# Tuning an antibody against a Halomicroarcula DUF7344 protein

The target, a DUF7344 domain-containing protein from Halomicroarcula: MAAQRSEPGPDELPERVVSDFLSADTCRVALSILDERGEPMVVEDLATAVVAARDDVAASDVTDGDRAAVCEELYDEHIPKLTATGVLSYDSMLGTVTLLRRGLVGRGRA

The starting antibody Fv, numbered sequentially along each chain: VH: QVQLLQSGAELVRPGSSVKISCKASGYTFTDFFIHWVKQRPGQGLEWIGQIDPGTDNTHYNGNFRDKATLTADKSSSTAYMHLSSLTSEDSAVYFCARMDPNRPWLDYWGQGTLVTVSA VL: DIQMTQSPASLSVSVGETVTITCRASENIHLLLIWYQQKQGKSPQLLVYAAVMLADGVPSRFSGSGSGTQYSLKINSLQSEDFGSYYCQHLNLRSSTFGAGTKLEIK

Here is the predicted structure of the unmutated complex.
Amino acid sequence: MAAQRSEPGPDELPERVVSDFLSADTCRVALSILDERGEPMVVEDLATAVVAARDDVAASDVTDGDRAAVCEELYDEHIPKLTATGVLSYDSMLGTVTLLRRGLVGRGRA
Amino acid sequence: QVQLLQSGAELVRPGSSVKISCKASGYTFTDFFIHWVKQRPGQGLEWIGQIDPGTDNTHYNGNFRDKATLTADKSSSTAYMHLSSLTSEDSAVYFCARMDPNRPWLDYWGQGTLVTVSA
Amino acid sequence: DIQMTQSPASLSVSVGETVTITCRASENIHLLLIWYQQKQGKSPQLLVYAAVMLADGVPSRFSGSGSGTQYSLKINSLQSEDFGSYYCQHLNLRSSTFGAGTKLEIK
């Protein structure tokens, strides 16, 4: 049986891991979008939302190239690290991500 | 318990091909990726590629793109690797290994399959 | 493709010594680095994931560190069961590269 990783270990992740998440604009914006939405997102839709937010454009103005570049960055760099640390879950059959740990981007809930 | 059981050793001639199987048990086959890894005698590990049995998506190390073909049979919970145009450089132990896409590391490994390519 | 340069290739050391093994990536791999131990005749076993996270059940004498392109595995106060081969791996959802390995032998 594979161990369930719906949440990281101790409440605090190592500082260098958190700093790495926040040093990439794509990762920081993606986490903020997921936190704001509060629901699972298809990775391609998340990529579109990231481009739109980052470039201050309407989602309909996001080019296929810009969406594809962010989508590649999410798959190659961010999703594997965020899932390994319990921040996200990734559903490979649906191609969706769900935020599991809130507050890392500084948008706290009180 | 989780087990990956690989097919037995192969002794083959240069220029031929071989198909290695990796039968999974103890978990839901389509929920995990299967990776394939080469280890030449006395040498290190070399990643060949991966397959997602749930979608049949594959990704390969560029060095193996024309050498290896990965497939999966959901009905038998078995992953396969086909190696073509064998040379002595292909003599190695080949492992299959499992990865939870939410915990991206290789958690369970098969016992390895020795392939010997000999003239 | 990402290249992983692991060093040293081998070490001959005594029980109780402290060992550091390094991996250098050809580009920033953003902590997507895993360490495995492989005992003679066995399959590799996970030690560290996300470069710095110790896997469950792994003794605290093991630790991972690094960022960017430079990563290390440290083993404090070696025990007799720690001899074997060690591999780093860069792994994301679509590709992977192993380091060449480090064979840790009894002096």

All structures and effects here come from comparing computed predictions, and none has been measured.

## The heavy-chain loops

The first mutant carries heavy-chain p.Asn102Arg, in CDR-H3. The asparagine touches the target's Thr83, Ser89 and Tyr90 and hydrogen-bonds to the Tyr90 backbone. The mutant scores far below the starting design, our incumbent, and yields no reliable binding arrangement. Arginine is probably too long to make that close backbone bond.

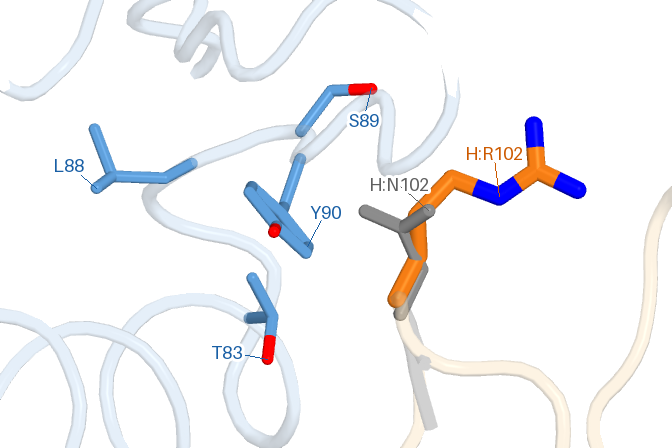
Heavy-chain p.Asn102Arg beside target Thr83, Leu88, Ser89 and Tyr90, with the old side chain gray, the new one orange and target residues blue. These views use one predicted model apiece and draw its polar contacts as dashes; only those that persist from model to model count as bonds in the text.

Heavy-chain p.Asn102Thr replaces the same hydrogen-bonding amide with a hydroxyl-bearing side chain. It too scores far below the incumbent, with its placement uncertain. Being small and polar seems insufficient: the site may need asparagine's particular reach and geometry.

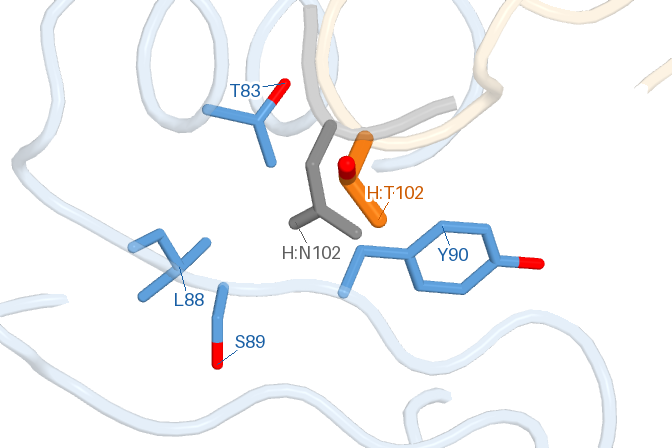
Heavy-chain p.Asn102Thr with target Thr83, Leu88, Ser89 and Tyr90.

Nearby, heavy-chain p.Trp105Tyr changes a ring that rests against target Ala84. This mutant scores below the incumbent. Tyrosine keeps no consistent contact with the target, suggesting that it takes the larger indole to reach alanine's methyl group.

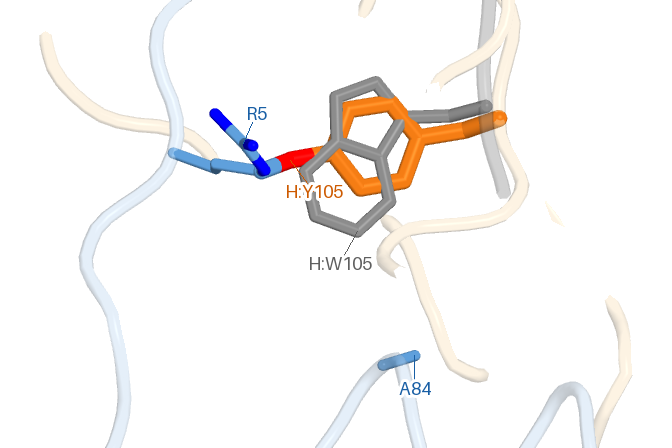
Heavy-chain p.Trp105Tyr with target Arg5 and Ala84.

In CDR-H1, heavy-chain p.Gly26Arg alters a residue with no regular target contact. The result is roughly level with the incumbent, which stays. Arginine also fails to engage the target, so its charge presumably has little to act on.

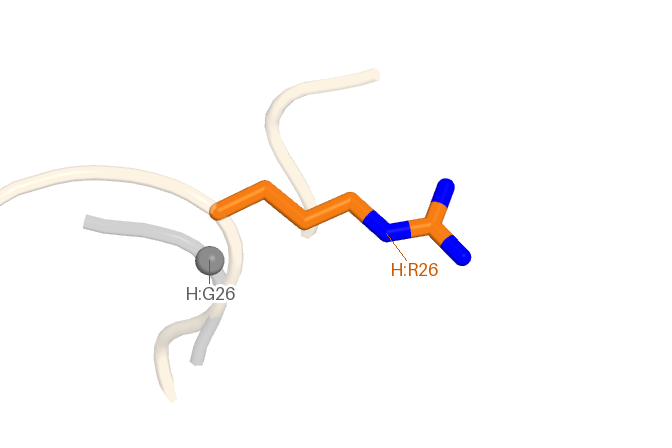
Heavy-chain p.Gly26Arg, with no target residue close enough to draw.

Back in CDR-H3, heavy-chain p.Pro104Leu replaces a proline nestled against target Pro80 and Ala84. The mutant scores far below the incumbent, and the complex cannot be placed with confidence. Proline's compact ring may both fit this helical surface and hold the loop in shape.

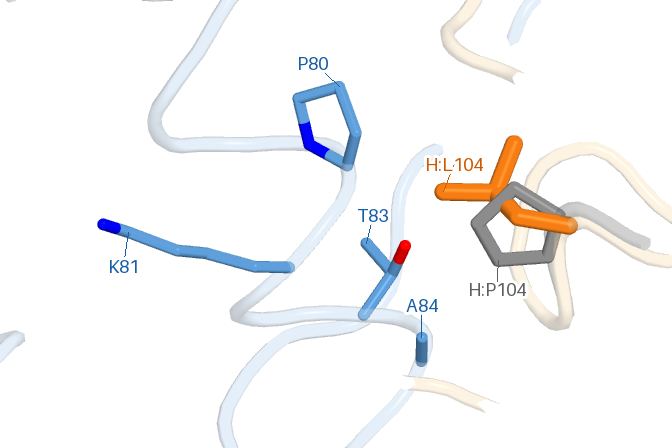
Heavy-chain p.Pro104Leu with target Pro80, Lys81, Thr83 and Ala84.

## Light-chain CDR-L1

Light-chain p.Leu31Val shortens a side chain that touches target Val17 and Asp20. It scores below the incumbent. Valine leaves both partners and meets target Lys81 instead. Light-chain His30 trades its backbone hydrogen bond to Lys81 for simple contact, and light-chain Tyr49 loses target Ala84, although the heavy-chain Asn102 backbone gains a bond to target Thr83. Leucine's reach apparently helps seat the whole interface.

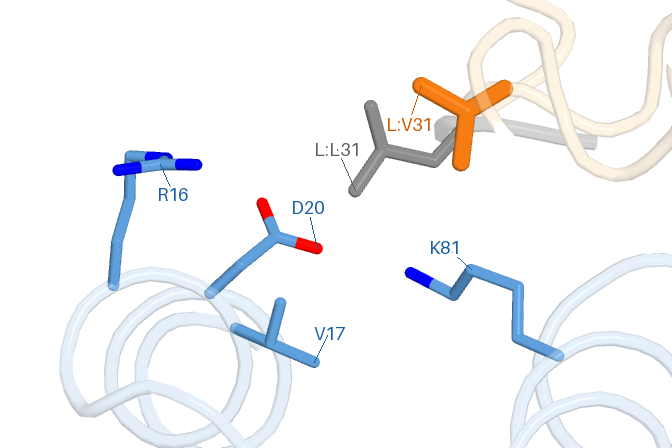
Light-chain p.Leu31Val with target Arg16, Val17, Asp20 and Lys81.

Next door, light-chain p.Leu32Asn swaps out a leucine lying against target Glu77, Pro80 and Lys81. This mutant scores above the incumbent and takes its place. Asparagine keeps the Pro80 contact and hydrogen-bonds to the backbone of Glu77 and Lys81. A similarly sized amide likely satisfies polar groups that leucine could only cover.

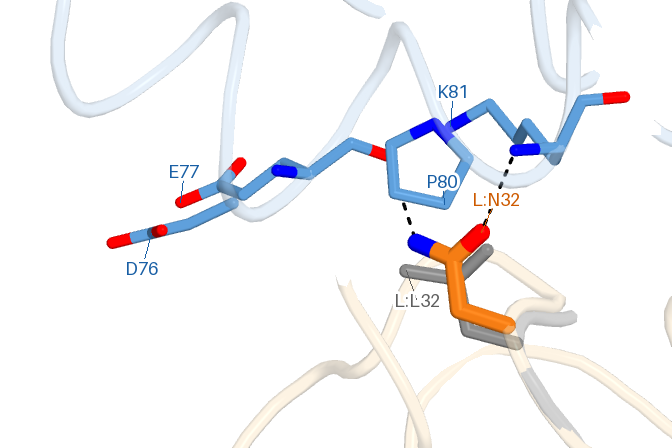
Light-chain p.Leu32Asn with target Asp76, Glu77, Pro80 and Lys81.

Light-chain p.Asn32His then puts a ring in place of the amide making those backbone bonds. The mutant scores far below the new incumbent, with no dependable arrangement on the target. Histidine can hydrogen-bond too, but its ring may be too bulky for a space that accepts leucine and asparagine.

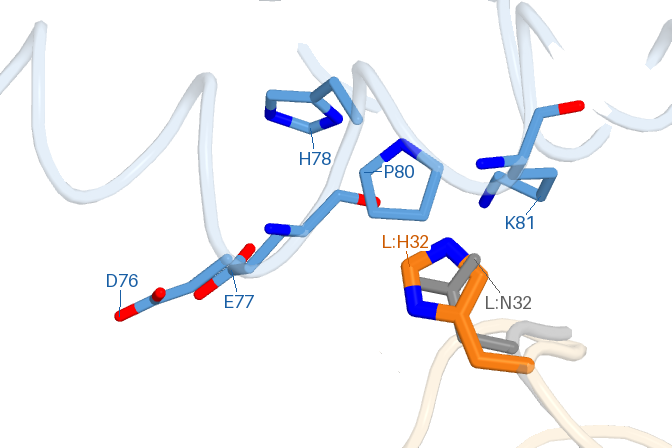
Light-chain p.Asn32His with target Asp76, Glu77, His78, Pro80 and Lys81.

## CDR-L3 and the light-chain framework

In CDR-L3, light-chain p.Asn92Trp changes a residue that touches target Asp76 and Pro80 and hydrogen-bonds to the Asp76 backbone. It scores below the incumbent. The bond survives, but tryptophan contacts target Glu77 rather than Pro80, and light-chain Leu93 loses target Ile79. The added bulk plausibly nudges the loop out of position.

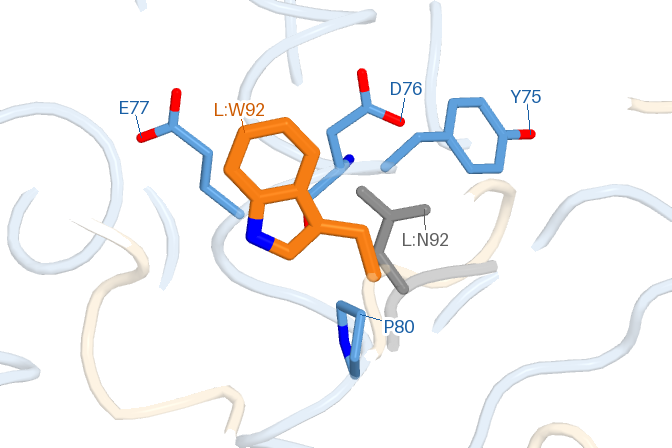
Light-chain p.Asn92Trp with target Tyr75, Asp76, Glu77 and Pro80.

Light-chain p.Tyr49Lys replaces a framework tyrosine that leans on target Ala84. The mutant lands far below the incumbent, and the prediction offers no trustworthy complex. A flexible, charged side chain is probably a poor cover for this small nonpolar patch.

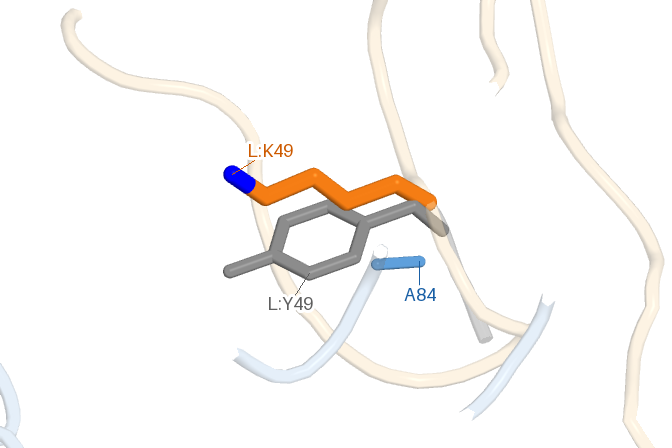
Light-chain p.Tyr49Lys with target Ala84.

Light-chain p.Leu93Ile moves the branch in a side chain that meets target Tyr75, Ile79 and Tyr90. This one scores below the incumbent. Isoleucine touches the same residues, so the contacts do not explain the drop, though branching nearer the backbone could make for a less comfortable fit.

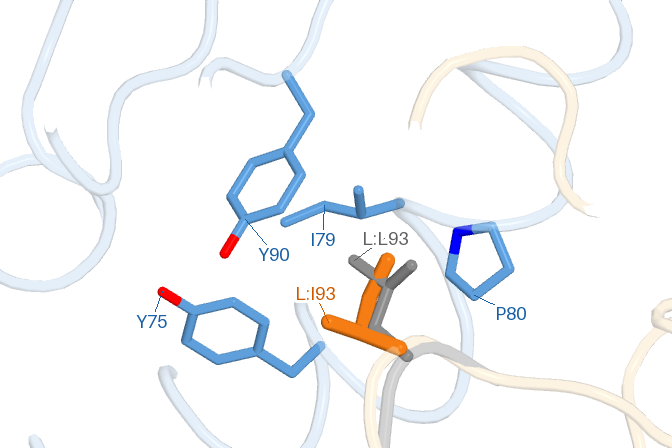
Light-chain p.Leu93Ile with target Tyr75, Ile79, Pro80 and Tyr90.

Light-chain p.Tyr49Met revisits the ring against target Ala84, this time with an uncharged replacement. The mutant scores far below the incumbent, and its docking is unresolved. Lysine's charge therefore seems not to be the whole story. Both replacements lack tyrosine's flat ring and hydroxyl, which may also support neighboring antibody loops.

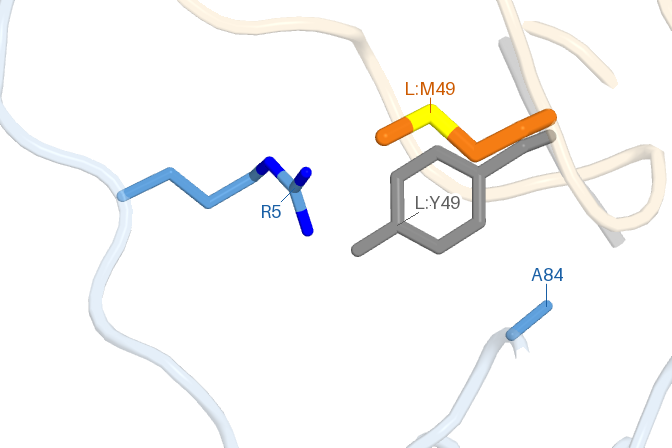
Light-chain p.Tyr49Met with target Arg5 and Ala84.

## Along the target's helix from Glu77 to Thr83

In CDR-L1, light-chain p.His30Trp enlarges a residue that touches and hydrogen-bonds to target Glu77, while its own backbone bonds to target Lys81. The mutant scores above the incumbent and is carried forward, Asn32 included. Tryptophan preserves both bonds and adds contact with target Ala24 and Lys81, and light-chain Asn32 now also rests against Lys81. The indole likely helps by covering more surface while retaining a ring NH donor.

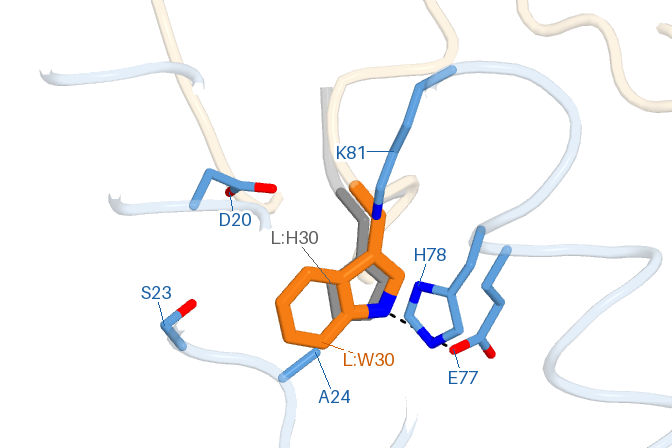
Light-chain p.His30Trp with target Asp20, Ser23, Ala24, Glu77, His78 and Lys81.

Light-chain p.Leu93Tyr returns to the leucine among target Tyr75, Ile79 and Tyr90. Scoring above the incumbent, this mutant becomes the new one. Tyrosine gives up Tyr75, keeps Ile79 and Tyr90, and adds contact with target Pro80 and a hydrogen bond to target Thr83. Its ring appears to suit the hydrophobic patch while its hydroxyl reaches a polar partner beyond leucine or isoleucine.

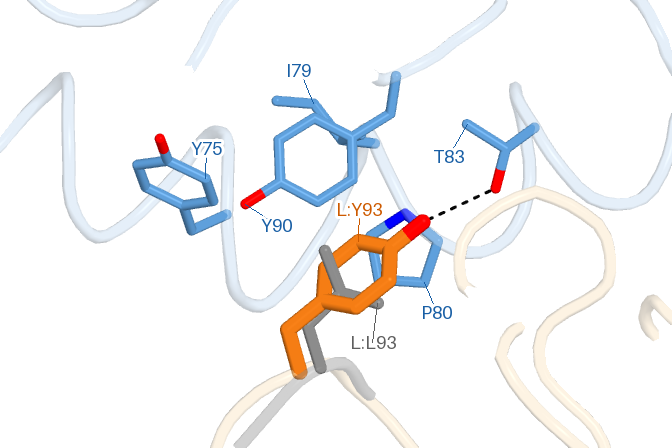
Light-chain p.Leu93Tyr with target Tyr75, Ile79, Pro80, Thr83 and Tyr90.

## CDR-H3 and the target's strand

Heavy-chain p.Asn102Phe replaces the asparagine that now touches target Ser89 and Tyr90, still bonding to the Tyr90 backbone. The mutant scores far below the incumbent. The antibody is modelled in a different position, with phenylalanine against target Val17, Asp20, Phe21 and Lys81. As with arginine and threonine, losing asparagine's precise backbone bond probably removes an anchor.

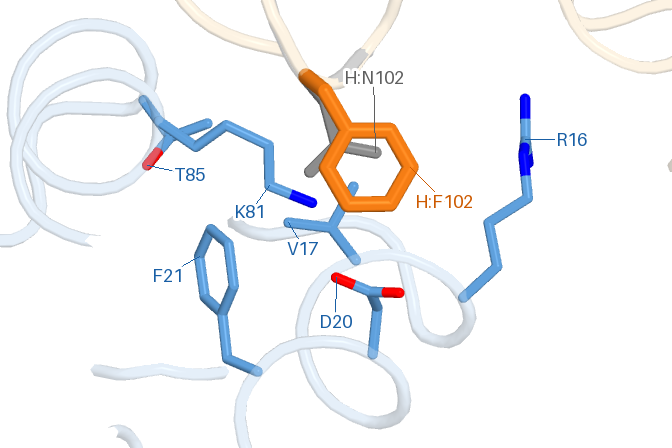
Heavy-chain p.Asn102Phe, with the old binder laid onto the new pose, beside target Arg16, Val17, Asp20, Phe21, Lys81 and Thr85.

## The resulting interface

The best design combines light-chain p.Leu32Asn, p.His30Trp and p.Leu93Tyr with an unchanged heavy chain. It scores far above the start, and its interface is confidently predicted.

Its sequence: VH: QVQLLQSGAELVRPGSSVKISCKASGYTFTDFFIHWVKQRPGQGLEWIGQIDPGTDNTHYNGNFRDKATLTADKSSSTAYMHLSSLTSEDSAVYFCARMDPNRPWLDYWGQGTLVTVSA VL: DIQMTQSPASLSVSVGETVTITCRASENIWLNLIWYQQKQGKSPQLLVYAAVMLADGVPSRFSGSGSGTQYSLKINSLQSEDFGSYYCQHLNYRSSTFGAGTKLEIK

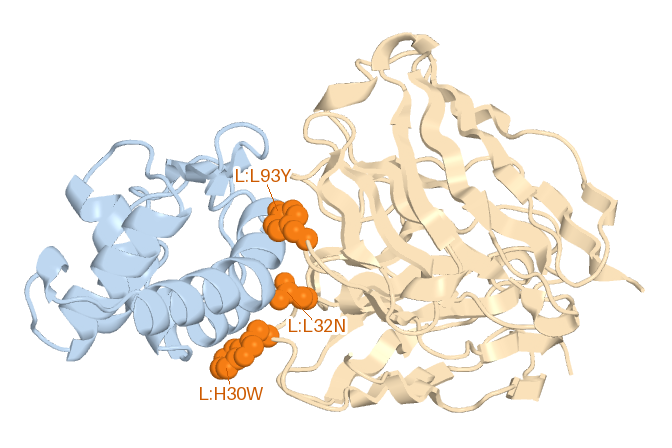
The final complex, with the target pale blue, the binder pale orange and the side chains that differ from the start as orange spheres.

The predictions favor a binder that grips the target's helix from Asp76 to Ala84 and the strand at Tyr90. Compact amides suit the exposed backbone: heavy-chain Asn102 at target Tyr90, light-chain Asn32 at target Glu77 and Lys81, and light-chain Asn92 at target Asp76. Aromatics that also hydrogen-bond are preferred at light-chain 30, where tryptophan bonds to target Glu77, and at light-chain 93, where tyrosine reaches target Thr83.

Around target Ala84, the predictions favor keeping the rings of heavy-chain Pro104 and Trp105 and light-chain Tyr49. Light-chain Leu31 supplies the reach to target Val17 and Asp20. Light-chain Arg94 forms salt bridges with target Glu72 and Asp76, although no mutant tests its importance.

They disfavor extra bulk at the asparagines, even a small polar substitute at heavy-chain 102, flexible chains at heavy-chain 104 or light-chain 49, and branching near the backbone at light-chain 31 or 93. Added charge away from the interface, at heavy-chain 26, brings no predicted benefit.